Designing a nanobody against RuvA

The target is the Holliday junction branch migration complex subunit RuvA from Alphaproteobacteria: MIAQLSGRLVSADLTNLILDVQGVGYLIHATGRTLAQIGQPGDMVTLVTELLVREDSLTLYGFKDTAEQAAFRMLQTVQGVGAKAALSILTTLPADELSQAILAGDKAMVSRADGIGPKLAQRIINELAHKLPASLNTGPAPFDLASAGGLEGCG

The starting binder is a nanobody: QVQLQESGGGSVQAGGSLKLSCAASGRTSNLFFIGWFRQAPGQDREFVATILWAGITAYADSVKGRFTISRDNAKNTGYLQMNSLKPEDTAVYYCAAGQGGVTVPLSKDWYWGQGTQVTVSS

Folding the sequences together gives this model.
């Protein structure tokens, strides 16, 4: 299910932004790359979103496109890679460069991400080399209406 | 501040349905989400479903396809339609809500209802 959120940018820093959606402030975590390109306060912004629920928290993640979201999900399938680590990796390597690093077995490139040591980088490469064609080869795209059709995007 | 009142709990046979309600009162002008958690005897409280003001929803895997969360923003009330109930759904169901600008990693700023019992007989 692909969800999207549009609103007015209130503020952004190195790890998150606040988006005003119909008078409610939404704290959204995003990659450092997306945050650097997000725009200025007052701009209208649309992000692909994912809501992660834990026992004691609700965290909203935002992505510039569905490719970034797909990479975020795929990275979290690797044991030891949570949402924070996935954002760190995608801050360092865009989805297409991550795909290239994994296919090339370039552990050093993946290890450039903050918090990603050589052992975890090797695990990422080993586990994801077999999954890449389905998830990351589609390239970046705006919100896909076919994915939203027939699904509840609003409650 | 914000008070939450659950209703709609009760006993039902397996395969049956119940609809829970959570009415929010007090300073409700900036509610970010309304959600449902449940706790069975001797177990930790677990997530069931949540809906954001903007309509984004999330469900626990154990209830997907059987439970539907909704809200009426004008009434500040959340609803949980529970279909195809199973004995393992037996628990106290708690409504939770939070205000905008408050998010992870700690839920200490959330508001909680007192809970409503749901019992599903086999």
């Amino acid at each position: 299910m692909i969800a999207q959120l549009s609103g007015r940018l209130v503020s952004a820093d190195l790890t998150n932004l606040i988006l005003d959606v119909q008078g409610v402030g939404y704290l959204i975590h995003a990659t450092g790359r997306t945050l650097a390109q997000i725009g200025q306060p007052g701009d209208m912004v649309t992000l692909v979103t994912e809501l992660l629920v834990r026992e004691d928290s609700l965290t909203l993640y935002g992505f510039k496109d569905t490719a970034e979201q797909a990479a975020f999900r795929m990275l979290q399938t690797v044991q030891g890679v949570g949402a924070k680590a996935a954002l760190s990796i995608l801050t360092t390597l865009p989805a297409d460069e991550l795909s290239q690093a994994i296919l090339a077995g370039d552990k050093a490139m993946v290890s450039r991400a903050d918090g990603i040591g050589p052992k975890l980088a090797q695990r990422i490469i080993n586990e994801l080399a077999h999954k890449l064609p389905a998830s990351l080869n589609t390239g970046p795209a705006p919100f896909d209406l076919a994915s939203a059709g027939g699904l509840e995007g609003c409650g | 501040q914000v008070q939450l009142q659950e209703s709609g709990g009760g006993s039902v046979q397996a395969g049956g349905s119940l609809k829970l309600s959570c009415a929010a009162s007090g300073r409700t002008s900036n509610l970010f989400f309304i959600g449902w958690f449940r706790q069975a005897p001797g177990q930790d409280r677990e997530f069931v479903a949540t809906i954001l003001w903007a309509g984004i929803t999330a469900y626990a895997d154990s209830v997907k396809g059987r439970f539907t969360i909704s809200r009426d923003n004008a009434k500040n009330t959340g609803y949980l339609q529970m279909n195809s109930l199973k004995p393992e759904d037996t628990a106290v169901y708690y409504c939770a809500a939070g205000q905008g600008g408050v998010t992870v990693p700690l839920s200490k700023d959330w508001y909680w209802g007192q809970g409503t019992q749901v019992t599903v007989s086999s």

The site is a largely hydrophobic surface of target strands and loops, including Val24, Gly25, Tyr26, Leu51, Val53 and Leu58. The nanobody meets it with its three binding loops, CDR1 to CDR3, and part of its framework. Numbering is sequential along each chain, with no antibody scheme, and residues belong to the binder unless marked as the target's.

All structures and binding effects here are predictions from scoring modelled interfaces, not measurements. Each design is compared with the parent sequence, the best one so far.

Problem 1. What is the effect of tryptophan in place of Ile51 in CDR2 and leucine in place of Gly101 in CDR3?

Solution. The pair is predicted to be damaging, and the parent stays. Ile51 has no steady target contact, while Gly101 makes a backbone-to-backbone hydrogen bond with target Gly25. The variant cannot be placed reliably, so contacts do not explain the loss.

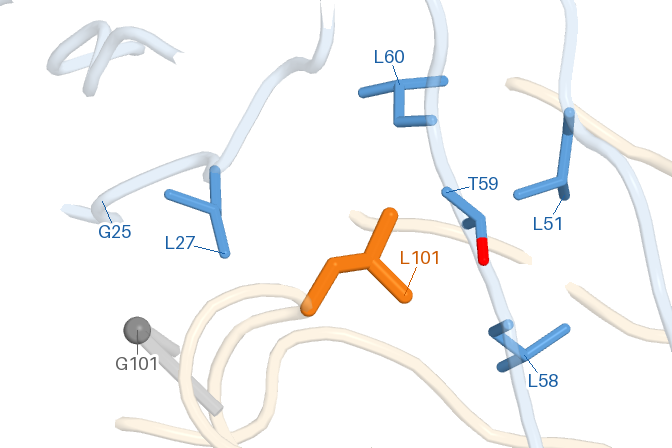
Leucine in place of Gly101, overlaid on the parent's pose near target Gly25, Leu27 and Leu58, with the old side chain gray, the new one orange and target residues blue. Each close-up shows one of several predicted models, with close polar atoms joined by dashes; the text follows the consensus of the predictions, so the two can differ.

Problem 2. How does a design fare with serine in place of Trp53 in CDR2 and tyrosine in place of Gly101?

Solution. It comes out ahead in the prediction and becomes the parent. Trp53 rests against target Val24, whereas the small, polar Ser53 makes hydrogen bonds to target Tyr26, one involving backbone. Tyr101 keeps the backbone bond to target Gly25 and adds packing against that residue and target Ile18. Either change, or both, could supply the gain.

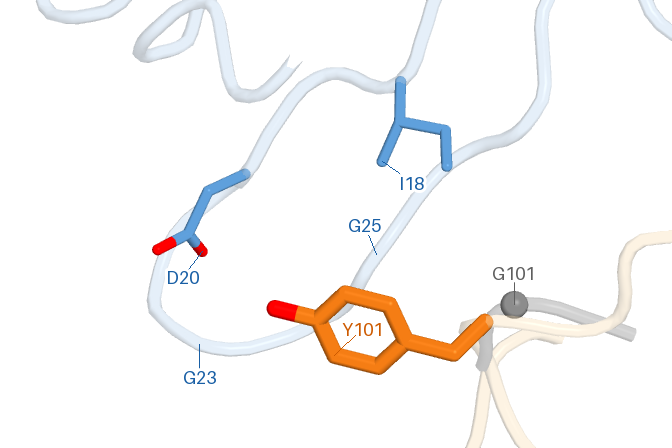
Tyrosine in place of Gly101, with target Ile18, Asp20, Gly23 and Gly25.

Problem 3. What follows from proline in place of Leu31 in CDR1 and leucine in place of Val102 in CDR3?

Solution. The design is far inferior by the score and is dropped. Leu31 only grazes target Val24, and Val102 target Leu27. Proline could distort CDR1, but with no dependable model of the complex, the cause stays open.

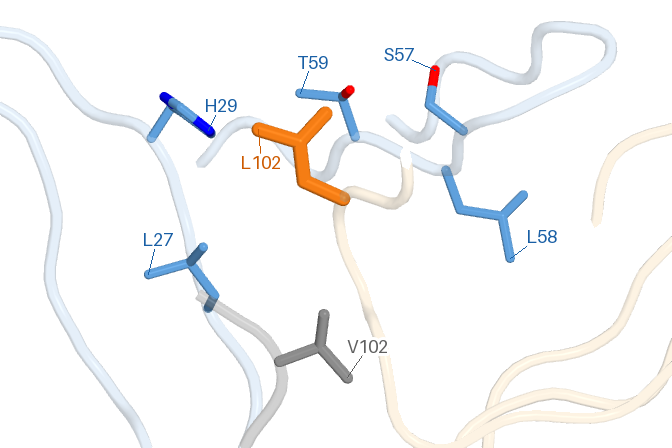
Leucine in place of Val102, overlaid on the parent's pose near target Leu27 and Leu58.

Problem 4. What happens with proline in place of Ser53 and threonine in place of Val102?

Solution. This design comes out behind in the prediction, leaving the parent unchanged. Proline has neither a hydroxyl nor a backbone NH, and serine's bonds to target Tyr26 give way to a faint touch. Thr102 packs against target Leu58 and bonds to its backbone, and Leu106 gains a backbone bond with target Asp56, but Tyr101 loses its bond to target Gly25. The lost bonds seem to outweigh the new ones.

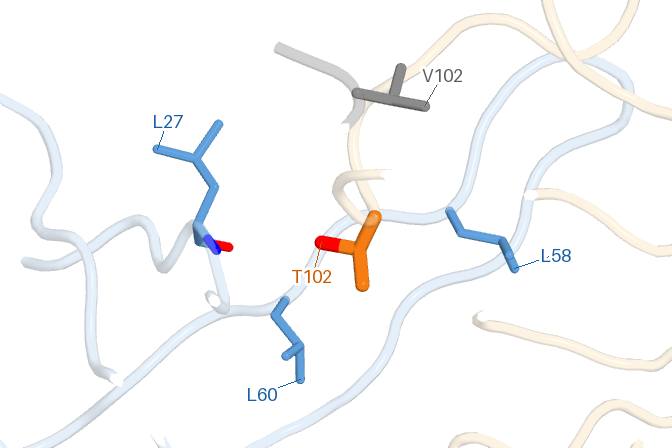
Threonine in place of Val102, with the old binder overlaid on the new pose near target Leu27, Leu58 and Leu60.

Problem 5. How do glutamate in place of Ser29 in CDR1 and asparagine in place of Ser53 affect the design?

Solution. Together they are predicted to be harmful, and neither is kept. Ser29 brushes target Val24, while Glu29 finds no lasting contact. Asn53 packs on target Val24 and still bonds to target Tyr26, but lacks the backbone bond seen with serine. That loss may matter, though the glutamate could also contribute.

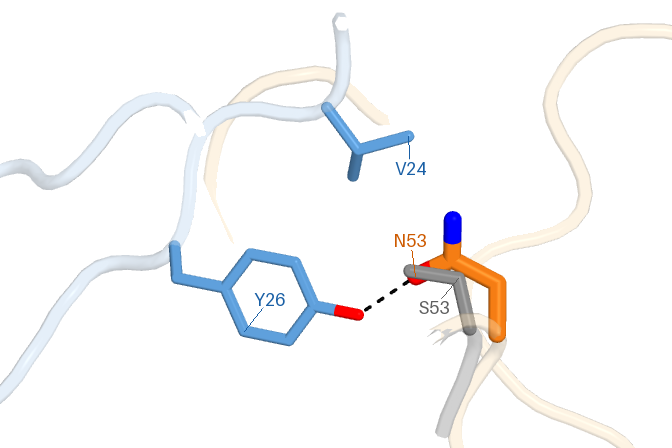
Asparagine in place of Ser53, with target Val24 and Tyr26.

Problem 6. What is the result of tryptophan in place of Phe33 in CDR1 and valine in place of Ile56 in CDR2?

Solution. The design falls far behind in the prediction and is set aside. In the parent, Phe33 packs against target Leu58, and Ile56 against target Leu5 and Leu51. A larger ring and a shorter aliphatic chain could each spoil this fit, but the variant's position is too uncertain to tell.

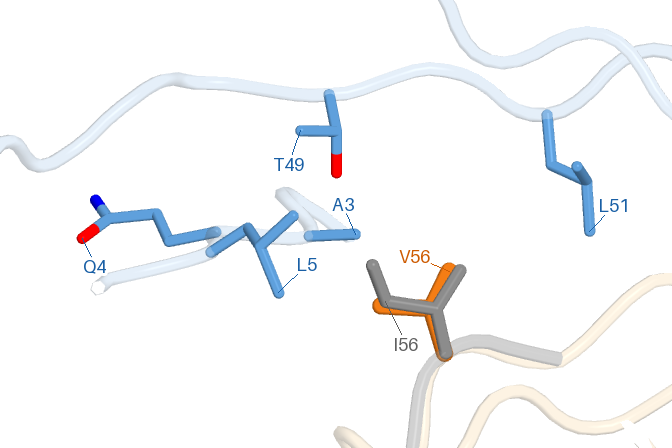
Valine in place of Ile56, overlaid on the parent's pose near target Ala3, Leu5 and Leu51.

Problem 7. What about aspartate in place of Phe33 and valine in place of Thr103 in CDR3?

Solution. These changes are predicted to be very damaging, so the parent stands. Thr103 has only a glancing contact with target Leu27. Aspartate replaces the ring that covers target Leu58 with a charge that is costly to bury. This is a plausible cause, but no trustworthy pose emerges to support it.

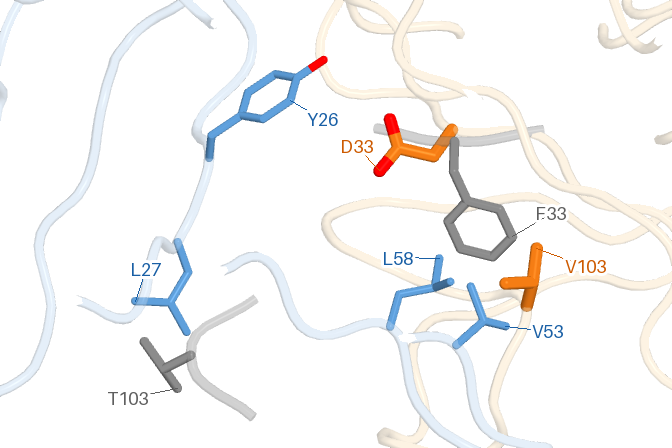
Aspartate in place of Phe33 and valine in place of Thr103, overlaid on the parent's pose near target Tyr26, Leu27, Val53 and Leu58.

Problem 8. What does leucine in place of Phe32 in CDR1 do?

Solution. It is predicted to be advantageous and is carried forward. Leucine packs against target Val24 and Tyr26 just as phenylalanine does, so this contact needs no aromatic ring. Leu52 also gains packing on target Leu58, suggesting that the smaller side chain lets neighbouring residues settle better.

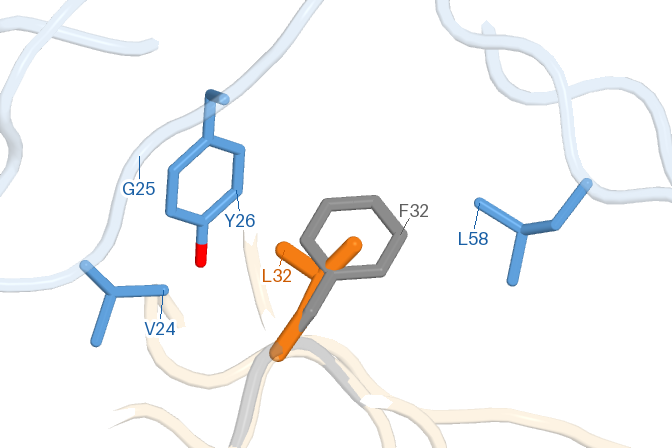
Leucine in place of Phe32, with target Val24, Gly25, Tyr26 and Leu58.

Problem 9. How does CDR2 respond to serine in place of Thr50 and methionine in place of Ala58?

Solution. By the score the design is far inferior, and it is discarded. Thr50 and Ala58 both lightly touch target Leu51 and Val53, and Thr50 also reaches target Leu58. Methionine might crowd this patch, or threonine's methyl group might be missed, but the model gives no reliable arrangement to inspect.

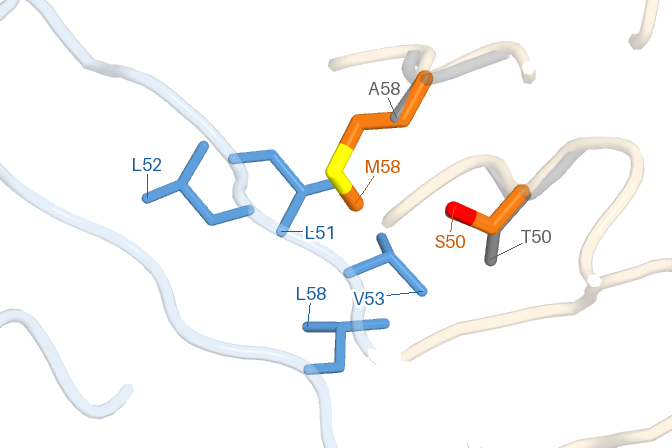
Serine in place of Thr50 and methionine in place of Ala58, overlaid on the parent's pose near target Leu51, Val53 and Leu58.

Problem 10. What comes of alanine in place of Ser29 and tyrosine in place of Phe33?

Solution. The prediction puts this design far behind, and the parent remains. Ser29 only skims target Val24, while Phe33 packs on target Leu58, where an added hydroxyl may be unwelcome. The variant has no dependable pose. Every replacement of Phe33 has fared badly, though always alongside a second change.

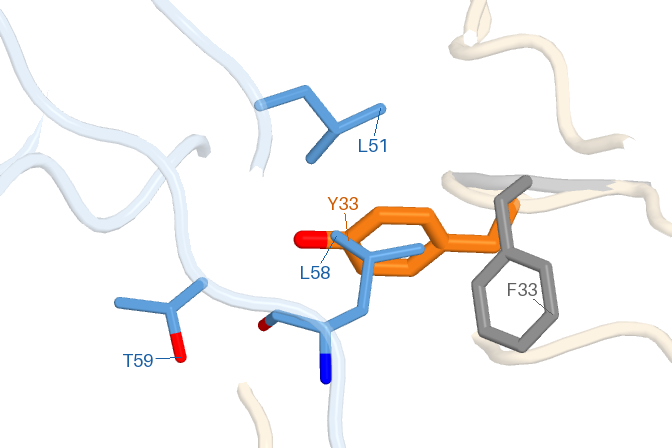
Tyrosine in place of Phe33, overlaid on the parent's pose near target Leu51, Leu58 and Thr59.

Problem 11. What is the effect of isoleucine in place of Ala54 in CDR2?

Solution. It is predicted to be very harmful and is not kept. Alanine's backbone hydrogen bond to target Tyr26 gives way to isoleucine packing on target Leu5 and Val21. Thr50, Ser53 and Tyr101 also gain packing, but Leu52 loses its hold on target Leu51, Leu58 and Leu60. The branched side chain appears to win new contacts at the expense of more valuable ones.

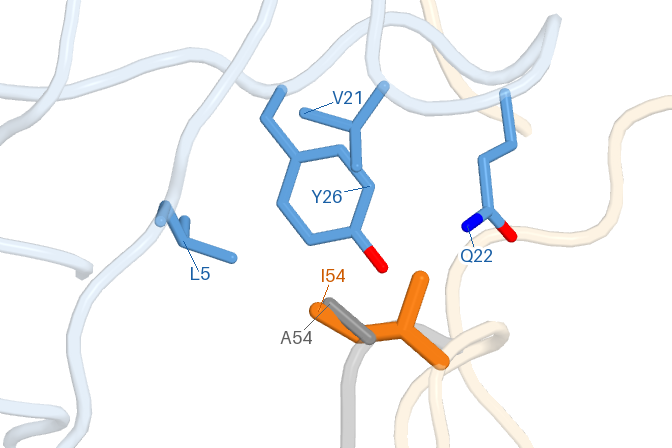
Isoleucine in place of Ala54, with target Leu5, Val21, Gln22 and Tyr26.

Problem 12. How does CDR3 fare with asparagine in place of Gly100 and histidine in place of Tyr101?

Solution. The design is inferior by the score, and the parent is retained. Gly100 merely brushes target Val24 and Gly25, whereas Asn100 packs against target Gly25 and bonds to its backbone. However, Tyr101's backbone bond to that glycine and its packing, now on target Leu27, both vanish, as His101 makes no steady contact. The exchange seems a poor one.

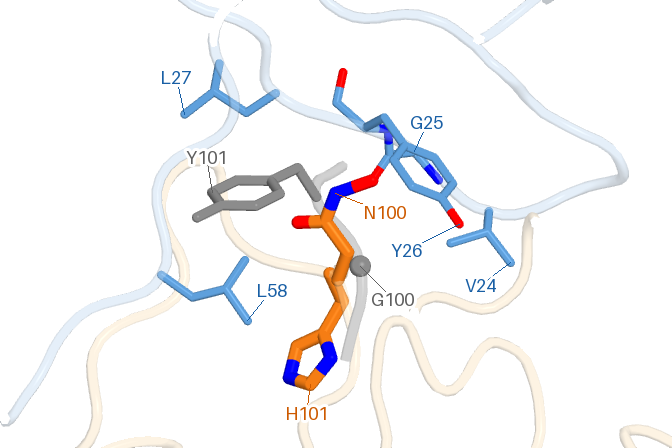
Asparagine in place of Gly100 and histidine in place of Tyr101, with target Val24, Gly25, Tyr26 and Leu27.

Problem 13. What follows from tyrosine in place of Val102 and lysine in place of Ser107, both in CDR3?

Solution. The design is superior by the score and becomes the parent. Val102 by now just grazes target Ile18. Tyr102 packs against target Val10, Asp20, Val24 and Gly25, and hydrogen-bonds to target Asp20 and the backbone of target Gly23, Val24 and Gly25. A ring tipped with a hydroxyl suits such a mixed surface. Pro105 gains packing on target Leu27, while Leu52 loses target Leu60. Neither residue at 107 contacts the target steadily, so tyrosine is the likelier contributor, although it is not tested alone.

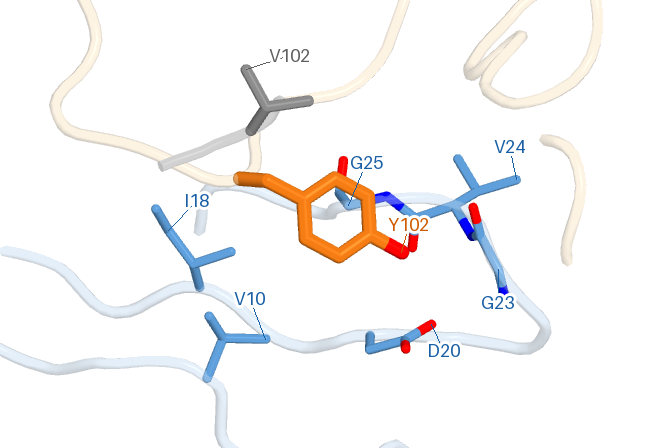
Tyrosine in place of Val102, with target Val10, Asp20, Gly23, Val24 and Gly25.

Problem 14. What happens with aspartate in place of Ser53 and lysine in place of Gly100?

Solution. The pair is predicted to be strongly damaging and is dropped. Serine's bonds to target Tyr26 disappear, and both charged newcomers lie against the nonpolar target Val24, which Leu32 no longer packs on. Ala54 gains packing on target Tyr26, but Asn30 and Tyr101 lose their bonds to the backbone of target Gly25. Trading hydrogen bonds for poorly matched charges probably explains the decline.

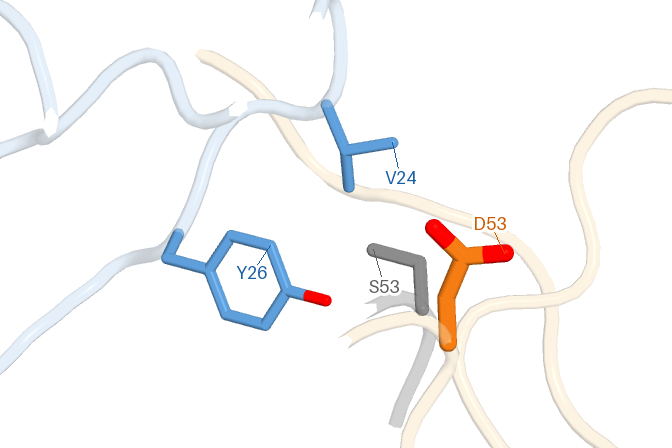
Aspartate in place of Ser53, with target Val24 and Tyr26.

Problem 15. How do threonine in place of Gly100 and valine in place of Thr103 affect the design?

Solution. It comes out far behind in the prediction, so the parent stays. Position 100 still only brushes target Gly25, and position 103 swaps a faint touch on target Ile18 for one on target Leu27. The losses lie elsewhere: Asn30 and Tyr101 no longer bond to target Gly25, and Leu52 lets go of target Leu58. A change in the shape of CDR3 could be responsible.

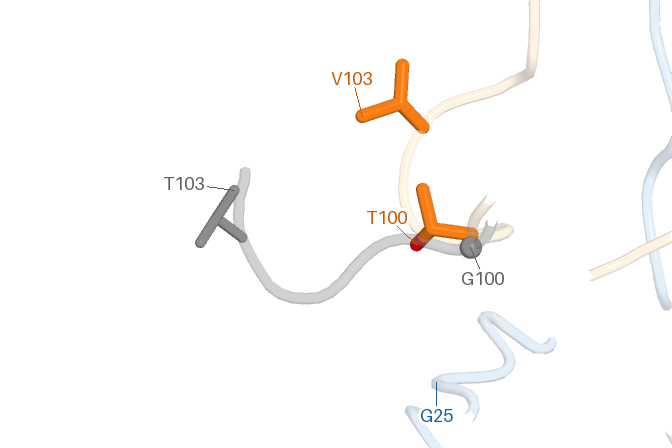
Threonine in place of Gly100 and valine in place of Thr103, with the old binder overlaid on the new pose near target Gly25.

Problem 16. What is the result of phenylalanine in place of Thr50 and isoleucine in place of Thr103?

Solution. The changes are predicted to be highly damaging, and neither is adopted. Thr50 lightly touches target Leu51, Val53 and Leu58, and Thr103 grazes target Ile18. Although those partners are hydrophobic, the greasier replacements yield no reliable placement, so contacts cannot account for the result.

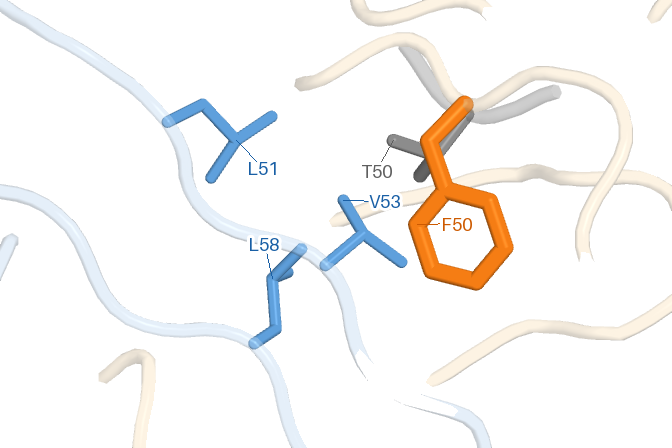
Phenylalanine in place of Thr50, with target Leu51, Val53 and Leu58.

Problem 17. What does arginine in place of Gly100 do?

Solution. It is predicted to be severely harmful, and the parent stands. Glycine's slight contact with target Gly25 is lost, arginine finds no steady partner, and the binder shifts. Leu52 trades target Leu58 for target Leu60, Leu106 meets target Asp56, and Asn30 and Tyr101 lose their bonds to target Gly25. Every design replacing Gly100 loses that bond from position 101, suggesting that the loop needs glycine's small size or flexibility.

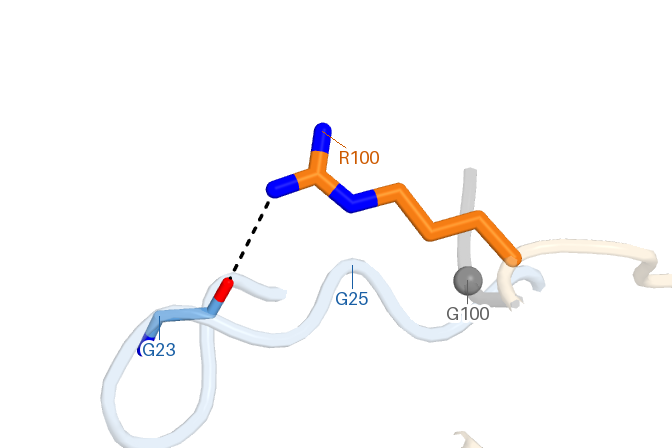
Arginine in place of Gly100, with target Gly23 and Gly25.

The best design is the one from Problem 13, which is far superior to the start by the score and has a confidently modelled interface. It carries leucine in place of Phe32, serine in place of Trp53, tyrosine in place of both Gly101 and Val102, and lysine in place of Ser107.

Its sequence is: QVQLQESGGGSVQAGGSLKLSCAASGRTSNLLFIGWFRQAPGQDREFVATILSAGITAYADSVKGRFTISRDNAKNTGYLQMNSLKPEDTAVYYCAAGQGYYTVPLKKDWYWGQGTQVTVSS

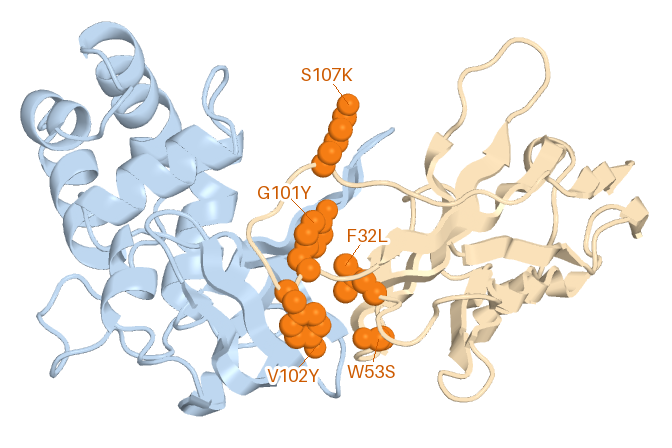
The whole final complex, with the target pale blue, the binder pale orange and the side chains that differ from the start as orange spheres.

The predictions favor a binder that forms a hydrogen-bond network around target Gly25 and Tyr26. Asn30, Tyr101 and Tyr102 bond to the backbone of target Gly25, and Tyr102 also reaches target Asp20. Small residues, Ser53 and Ala54, bond to target Tyr26, while Gly100 seems to keep CDR3 in position.

Around this network, the predictions favor well-fitted hydrophobic side chains: Leu32 against target Val24 and Tyr26, Phe33, Leu52 and Trp110 against target Leu58, and Leu52, Ile56 and Ala58 against target Leu51. Phe47 covers target Val53, and Tyr101 and Pro105 cover target Leu27.

The clearest things to avoid, each tested alone, are a bulky branched residue at 54 and a long charged one at 100. Paired changes also argue, less firmly, against replacing Phe33, Thr50, Ser53 or Thr103, and against putting charges on target Val24. In these models, an added contact seldom pays if it costs the bonds to target Gly25 and Tyr26.